Scientist: The target is a TlpA disulfide reductase family protein from Metabacillus fastidiosus: MKKIMTAFLFFTIMLSTEAQAFAENGEAIDFELNTIDGHSKKLSDYKEKIVILNFWTSWCEYCYEEMMELNALYHEADKTEVELLAINITSQERSEEDVRHFVRVNKMTFPVLLDKKGEVMKKYRILGIPTTIIIDEEGMIKKTMFGPVTKKVIEEEIKK

The starting binder is a nanobody: QVQLQESGGGVVGPGGSLRLACAFSGRTSSILAVAWFRQTPGEERDFVAAISRRDPLTSYGDFVEGRFTITRDNAKNTVNLQMNFLKPEDTADYYCAAYVRVSEGRNAEYWGQGTQVTVSS

Predicted complex (target, then binder):
Amino acid sequence: MKKIMTAFLFFTIMLSTEAQAFAENGEAIDFELNTIDGHSKKLSDYKEKIVILNFWTSWCEYCYEEMMELNALYHEADKTEVELLAINITSQERSEEDVRHFVRVNKMTFPVLLDKKGEVMKKYRILGIPTTIIIDEEGMIKKTMFGPVTKKVIEEEIKK
Amino acid sequence: QVQLQESGGGVVGPGGSLRLACAFSGRTSSILAVAWFRQTPGEERDFVAAISRRDPLTSYGDFVEGRFTITRDNAKNTVNLQMNFLKPEDTADYYCAAYVRVSEGRNAEYWGQGTQVTVSS
């Protein structure tokens, strides 16, 4: 009786890097924040939609540059399928009035949520701003993008 | 390419202090943020602290509870972690990591080799 002696060891470049420090994977963590207009919103209110989280502050230069892209994205999005939540890191703002001024000047029409205690920023391990997180319809984090991104890049990630 | 090297680990008694440093080199202008993580054998890495390279944004893990302070010196390409009021539970390998922008929407992570912190009575 013969054996096949063919344990070919191919190719395993399984790079076993541990869990990546900055990339969030897995189920998005629920949160509840008030909008700048005083309405309470939970992430779980948006089940079965694609949710785009954008973390920002009023003093962030790249956040300012990104807002035209986000306005265009929100204007064109099918809001039955996609939601954009702009999460202001209010705990690191000089004042809430600076936030309101920024919103007014940039004509931000999408929901602006206030993370007054910095708890949502901490739960999501936001290491820098702007940061954009795409959450799929099942509530799973699909992509985390640090730095300014265009409407085109966000749309490409959604379609994957 | 970014290289990172930790230093400042050692042995200290409970309630003591240590200051860790992360020195980075290479294409450092593309670094967006630097973070500290820690790991004990058989456990996943725990987030300790992070600091943005360009903005004054900082964040800390829950267990830090005000005992640690992350700072940066961009002229020296270093990030420091001041650790005060150390407890035996803080015993771990401490790693710094850099989050680097490669292109729009695409980032890479670079890790140092780690420095051991031991808090013993």
């Amino acid at each position: 009786m013969k054996k096949i002696m063919t344990a070919f060891l191919f190719f395993t470049i399984m790079l076993s890097t541990e869990a990546q420090a900055f990339a969030e994977n897995g189920e998005a963590i629920d949160f509840e924040l008030n909008t700048i207009d005083g309405h309470s919103k939970k992430l779980s209110d948006y089940k079965e939609k694609i949710v785009i989280l954008n973390f920002w502050t009023s003093w962030c230069e790249y956040c300012y540059e990104e807002m035209m892209e986000l306005n265009a994205l929100y204007h064109e999005a099918d809001k039955t399928e996609v939601e954009l939540l702009a999460i202001n890191i209010t705990s690191q703002e000089r004042s809430e009035e600076d936030v309101r001024h920024f919103v007014r000047v940039n004509k931000m029409t999408f929901p602006v949520l206030l993370d007054k205690k910095g708890e949502v920023m901490k739960k999501y391990r936001i290491l820098g701003i702007p940061t954009t997180i795409i959450i799929d319809e099942e509530g799973m984090i699909k992509k985390t993008m640090f730095g300014p991104v265009t409407k085109k890049v966000i749309e490409e990630e959604i379609k994957k | 390419q970014v290289q990172l090297q930790e230093s400042g680990g050692g042995v200290v008694g409970p309630g003591g202090s240590l200051r860790l440093a992360c020195a980075f080199s290479g294409r450092t202008s593309s670094i967006l943020a630097v973070a500290w993580f820690r790991q004990t054998p058989g456990e996943e890495r725990d987030f300790v602290a992070a600091i943005s390279r360009r903005d004054p944004l900082t964040s800390y893990g829950d267990f830090v509870e005000g005992r640690f302070t992350i700072t940066r010196d961009n002229a020296k390409n270093t990030v420091n972690l001041q650790m005060n009021f150390l407890k035996p539970e803080d015993t771990a390998d401490y790693y710094c990591a850099a989050y680097v922008r490669v292109s729009e929407g695409r980032n890479a992570e670079y890790w140092g080799q780690g420095t051991q912190v031991t808090v013993s009575s």

Where do they meet?

Colleague: Mostly on target loops and strands, around the hydrophobic F22, W59, L127, I129 and F146. Numbering is sequential along each chain and follows no antibody scheme. Every structure and binding outcome here comes from computation rather than experiment.

Scientist: The first mutant has T58I, E104D and G105T. In the binder, CDR2's T58 makes a backbone hydrogen bond to target Q92. In CDR3, E104 hydrogen-bonds to target T150 and G105 grazes target M145.

Colleague: They are predicted to be tolerated, with no gain, so the starting design remains the parent. I58 keeps the backbone bond. D104 loses target T150, while T105 meets target V153 and E157, perhaps compensating.

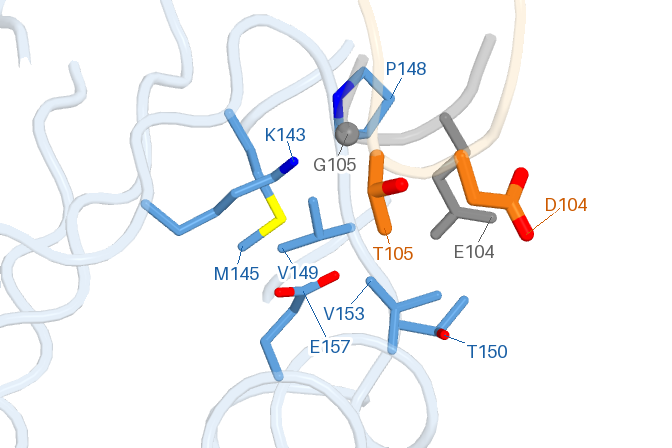
E104D and G105T near target T150, V153 and E157, with old side chains gray, new ones orange and target residues blue. The close-ups each come from a single predicted structure, whose polar contacts are dashed; the description keeps to bonds found in a majority of the models.

Scientist: What about D55V and S59T in CDR2? D55 rests on target W59, and S59 brushes target M121.

Colleague: Predicted binding is about level, and the parent stays. V55 adds target I129 and T59 meets target M121, but binder L57 loses M121, possibly an even trade.

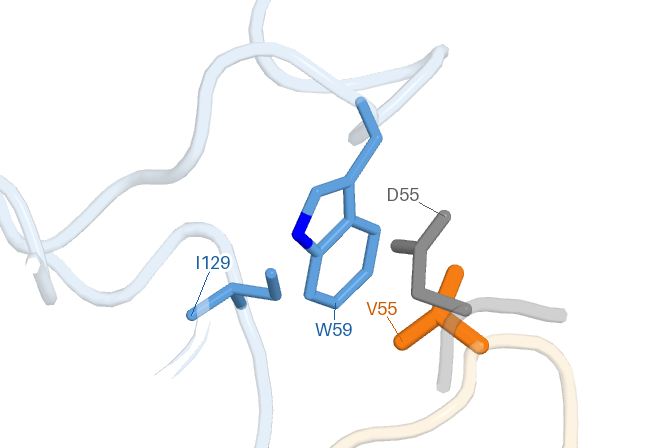
D55V beside target W59 and I129.

Scientist: And L57R, A97P and G105M? CDR2's L57 lies against target Q92, M121 and I129, CDR3's A97 against target F22, and G105 at the interface's edge.

Colleague: A large predicted loss. The mutant has no reliable modelled placement, so contacts cannot explain it. A charge in hydrophobic surroundings, a backbone-restricting proline or bulk at 105 could each contribute.

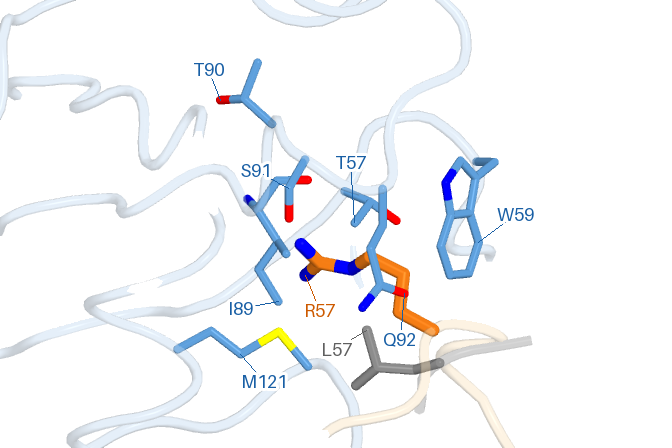
L57R laid onto the parent's pose, near target W59, I89, Q92 and M121.

Scientist: Take L32F in CDR1 with N107S in CDR3. L32 sits on target F146, which N107 only skims.

Colleague: This mutant is predicted to bind far more tightly and becomes the parent. F32 spreads across target G128, I129, F146 and G147, while S107 hydrogen-bonds to the backbones of target F22 and F146. Glycines leave backbone exposed, which plausibly suits a flat ring, though either replacement could drive the gain.

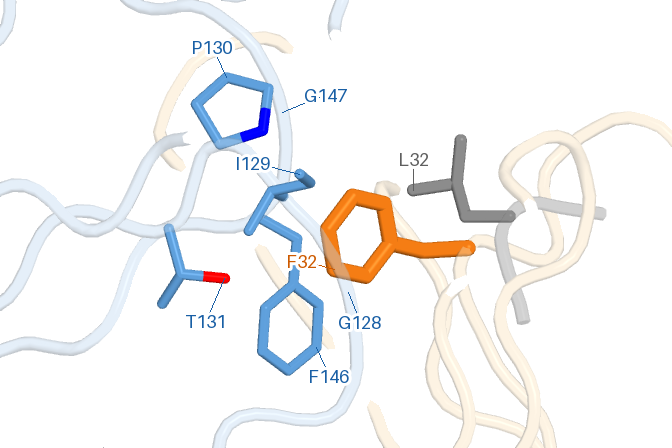
L32F among target G128, I129, F146 and G147.

Scientist: Next come R101L and P104's introduction as E104P, both in CDR3. R101 hydrogen-bonds to the target backbone at F146 and P148, and E104 to target T150.

Colleague: The pair is computed to be favorable and is carried forward. The binder shifts, L101 settles on target Y62, F146 and G147, and P104 makes only glancing contact. Nonpolar packing against those rings may outweigh the lost hydrogen bonds.

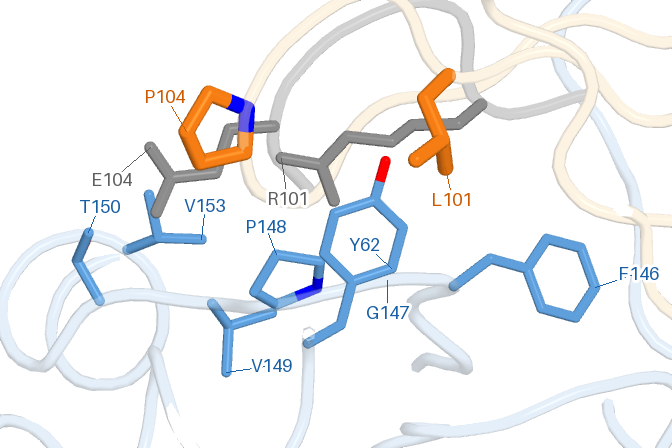
R101L and E104P with target Y62, F146, P148 and T150.

Scientist: How about D55N, G105D and Y110A? D55 touches target W59 and C60, G105 grazes target V149, and CDR3's Y110 has no lasting partner.

Colleague: The mutant is much less likely to bind, by the model. N55 keeps target W59, but the binder moves and its R54 loses a salt bridge to target E61. The contacts single out no replacement.

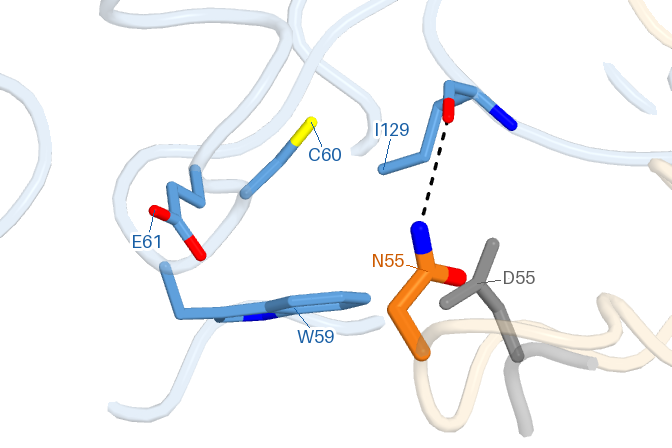
D55N near target W59, C60 and E61.

Scientist: Then S30G, L57F and A108R? CDR1's S30 has no steady partner, L57 now sits among target W59, I89, Q92, M121, G128 and I129, and CDR3's A108 brushes target A19.

Colleague: A predicted gain, making this the parent. F57 keeps those neighbors and adds target I126 and L127, while G30 and R108 make little or no contact. The ring probably fills this hydrophobic patch better, although its effect is not isolated.

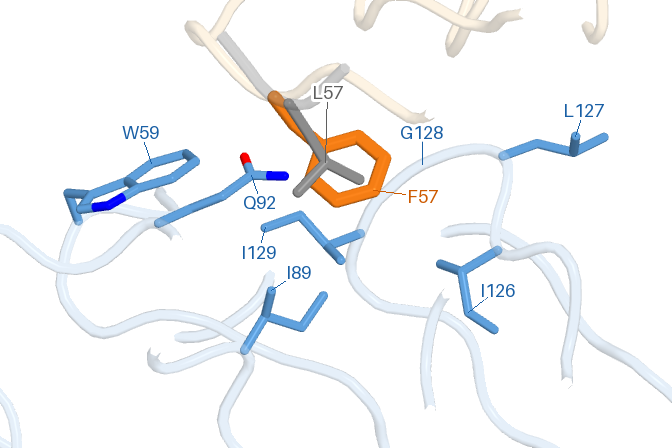
L57F among target W59, I89, I126 and L127.

Scientist: What of Y99G and P104A in CDR3? Y99 lies on target A19, L127 and F146, and P104 now on target T150.

Colleague: They are predicted to be damaging. Both new residues scarcely reach the target, the binder shifts, and its F32 leaves target Y62, G128 and I129. The tyrosine may help hold the neighboring contacts in place.

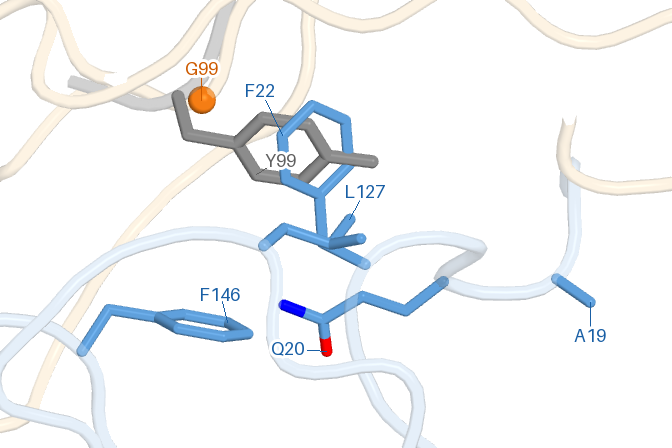
Y99G near target A19, F22, L127 and F146.

Scientist: And D55E with T58P? D55 rests on target W59, and T58 has its backbone bond to target Q92.

Colleague: That mutant is predicted to bind more weakly. P58 keeps the bond, but binder P56 loses target W59. E55 hydrogen-bonds to the backbone of target E61, bringing two negative charges close. Repulsion or a stiffened loop could be responsible.

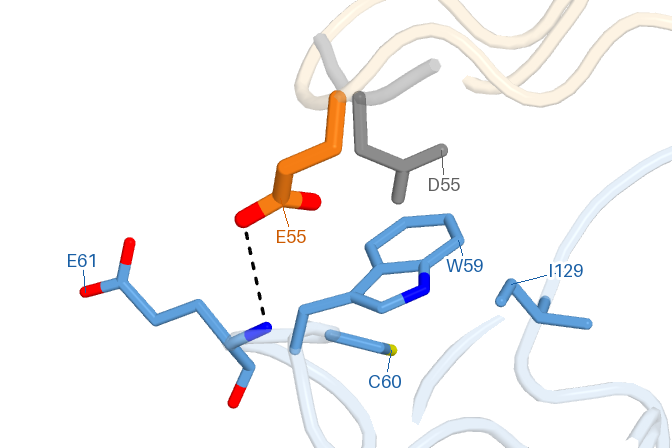
D55E beside target W59 and E61.

Scientist: Suppose F57L, L101R and S107N restore the starting residues. F57 spans the patch around target I89 and L127, L101 covers target Y62, F146 and G147, and S107 now pairs backbones with target A19.

Colleague: This is computed to be strongly unfavorable. L57 gives up target W59, I126 and L127, and R101 gives up target Y62 and G147. R101 and N107 both hydrogen-bond to target backbone, which apparently cannot repay the lost packing.

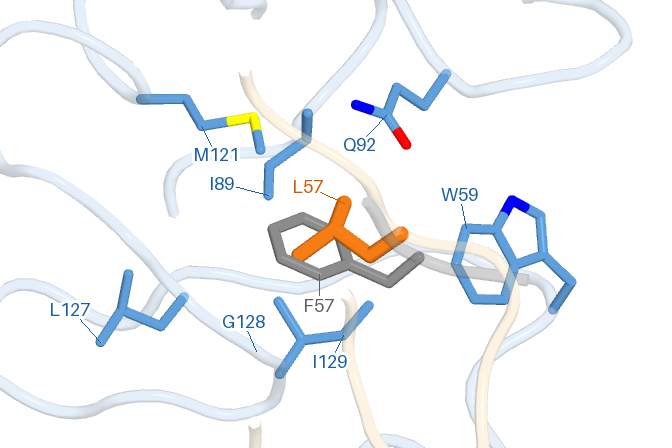
F57L among target W59, I89, M121 and L127.

Scientist: What about F32L and R106Y? F32 covers target Y62, G128 to P130, F146 and G147, and CDR3's R106 forms a salt bridge with target E18.

Colleague: A predicted loss. L32 retains only target Y62 and F146, while Y106 trades the salt bridge for target V153 and E157. That fits a preference for a ring at 32, though the missing bridge may also matter.

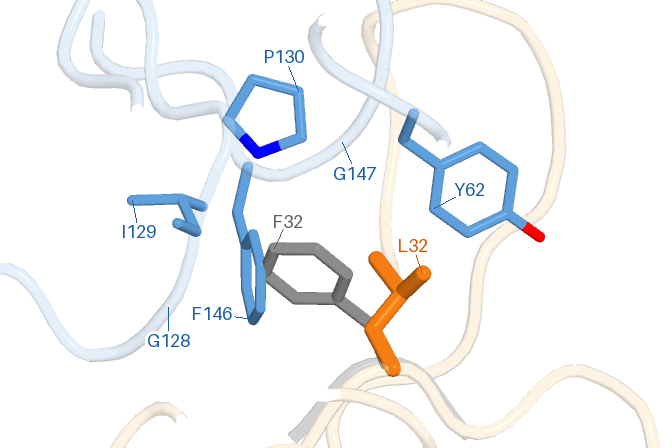
F32L near target Y62, G128, I129 and F146.

Scientist: And T58P with G105F? T58 bonds to target Q92, while G105 skims target M145, V149 and V153.

Colleague: The model finds this mutant far less likely to bind and cannot place it with confidence. Crowding at 105 is one guess, but T58P also appears in an earlier predicted loss.

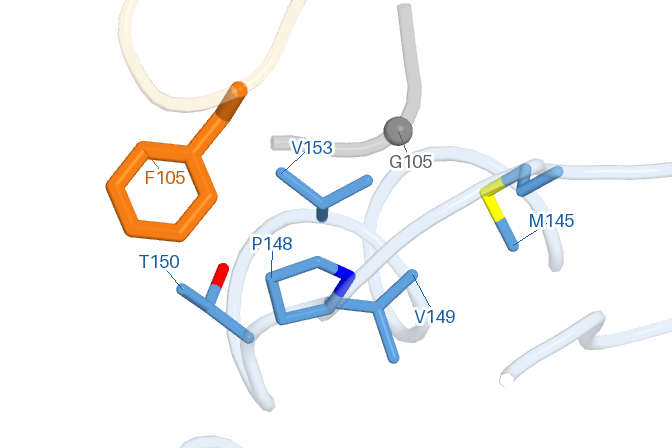
G105F laid onto the parent's pose, near target M145, V149 and V153.

Scientist: Consider R54L, Y99R and L101P. CDR2's R54 grazes target Y62, while Y99 and L101 both lean on target F146.

Colleague: Together they are predicted to be severely damaging. The binder shifts, with L54 on target Y62 and R99 on target F22 and F146, while P101 hardly reaches F146. Losing hydrophobic cover from 99 and 101 is a likely cause.

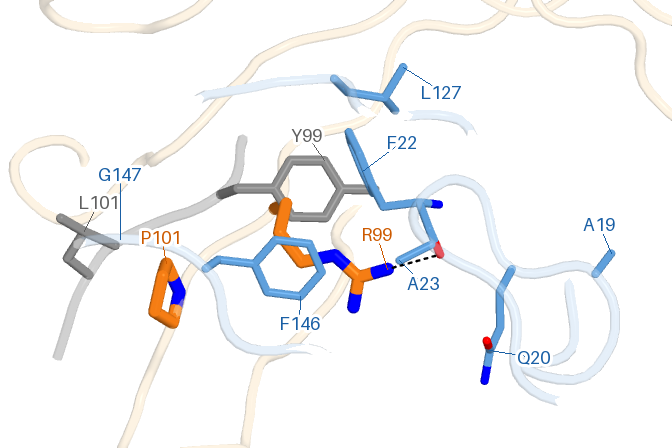
Y99R and L101P near target F22, L127 and F146.

Scientist: How do F32Y, F57Y and P104L fare? Both phenylalanines touch target G128 and I129, and P104 touches target T150.

Colleague: They are computed to be unfavorable. Both tyrosines keep much of the packing and add hydrogen bonds to target backbone, and L104 adds target P148, so the contacts offer no clear explanation. Stripping water from the hydroxyls may cost more than those bonds return.

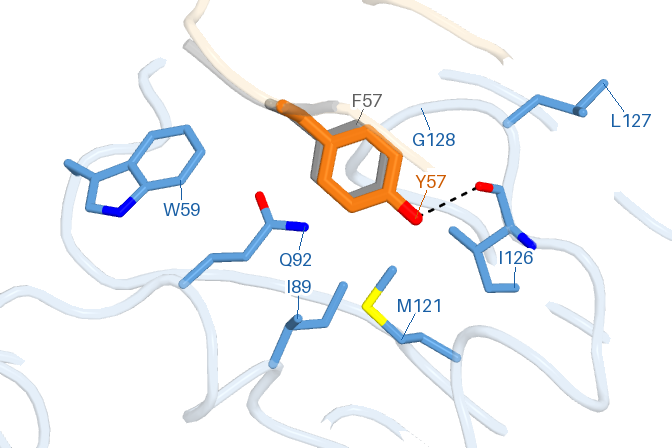
F57Y among target W59, I89, M121 and I126.

Scientist: And P56L with G105N? CDR2's P56 rests on target W59, and G105 lightly touches target K143 and V153.

Colleague: The predicted loss is large. L56 keeps target W59 and N105 hydrogen-bonds to target K143 and E157, but binder L101 and P104 lose target Y62 and T150, respectively. The proline and glycine may support loop shapes that these replacements disturb.

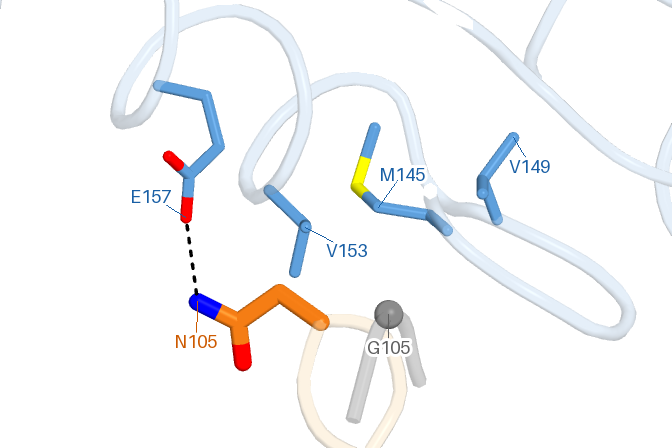
G105N near target M145, V149, V153 and E157.

Scientist: Which design comes out best overall?

Colleague: The parent carrying S30G, L32F, L57F, R101L, E104P, N107S and A108R. Its interface is confidently modelled, and it is predicted to bind far more tightly than the start: QVQLQESGGGVVGPGGSLRLACAFSGRTSGIFAVAWFRQTPGEERDFVAAISRRDPFTSYGDFVEGRFTITRDNAKNTVNLQMNFLKPEDTADYYCAAYVLVSPGRSREYWGQGTQVTVSS

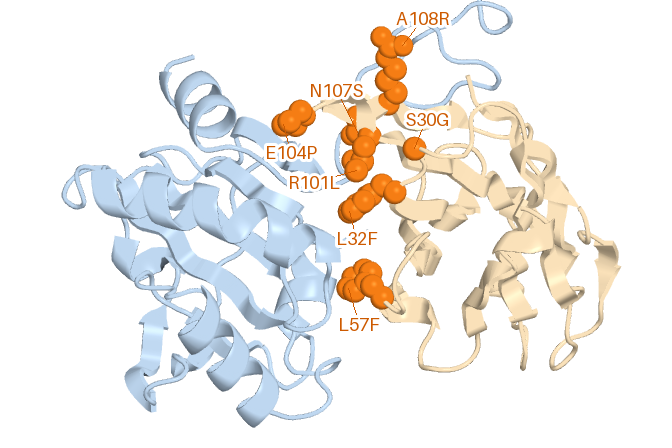
The final complex, with the target pale blue, the binder pale orange and side chains that differ from the start as orange spheres.

Scientist: So what does this target want from a binder?

Colleague: The predictions favor hydrophobic cover: phenylalanine at binder 32 over target G128, I129 and F146, phenylalanine at 57 among target W59, I89 and L127, tyrosine at 99 on target L127 and F146, and leucine at 101 against target Y62. Around these, binder T58 and S107 supply backbone hydrogen bonds and R106 pairs with target E18.

They disfavor mutants with arginine at binder 57, 99 or 101, hydroxyls on the rings at 32 and 57, glutamate at 55 or proline at 58. Glycine looks safest at 105, where only the threonine mutant is tolerated. Because the replacements come in groups, each preference is an inference, but extra hydrogen bonds repeatedly fail to make up for lost packing in the model.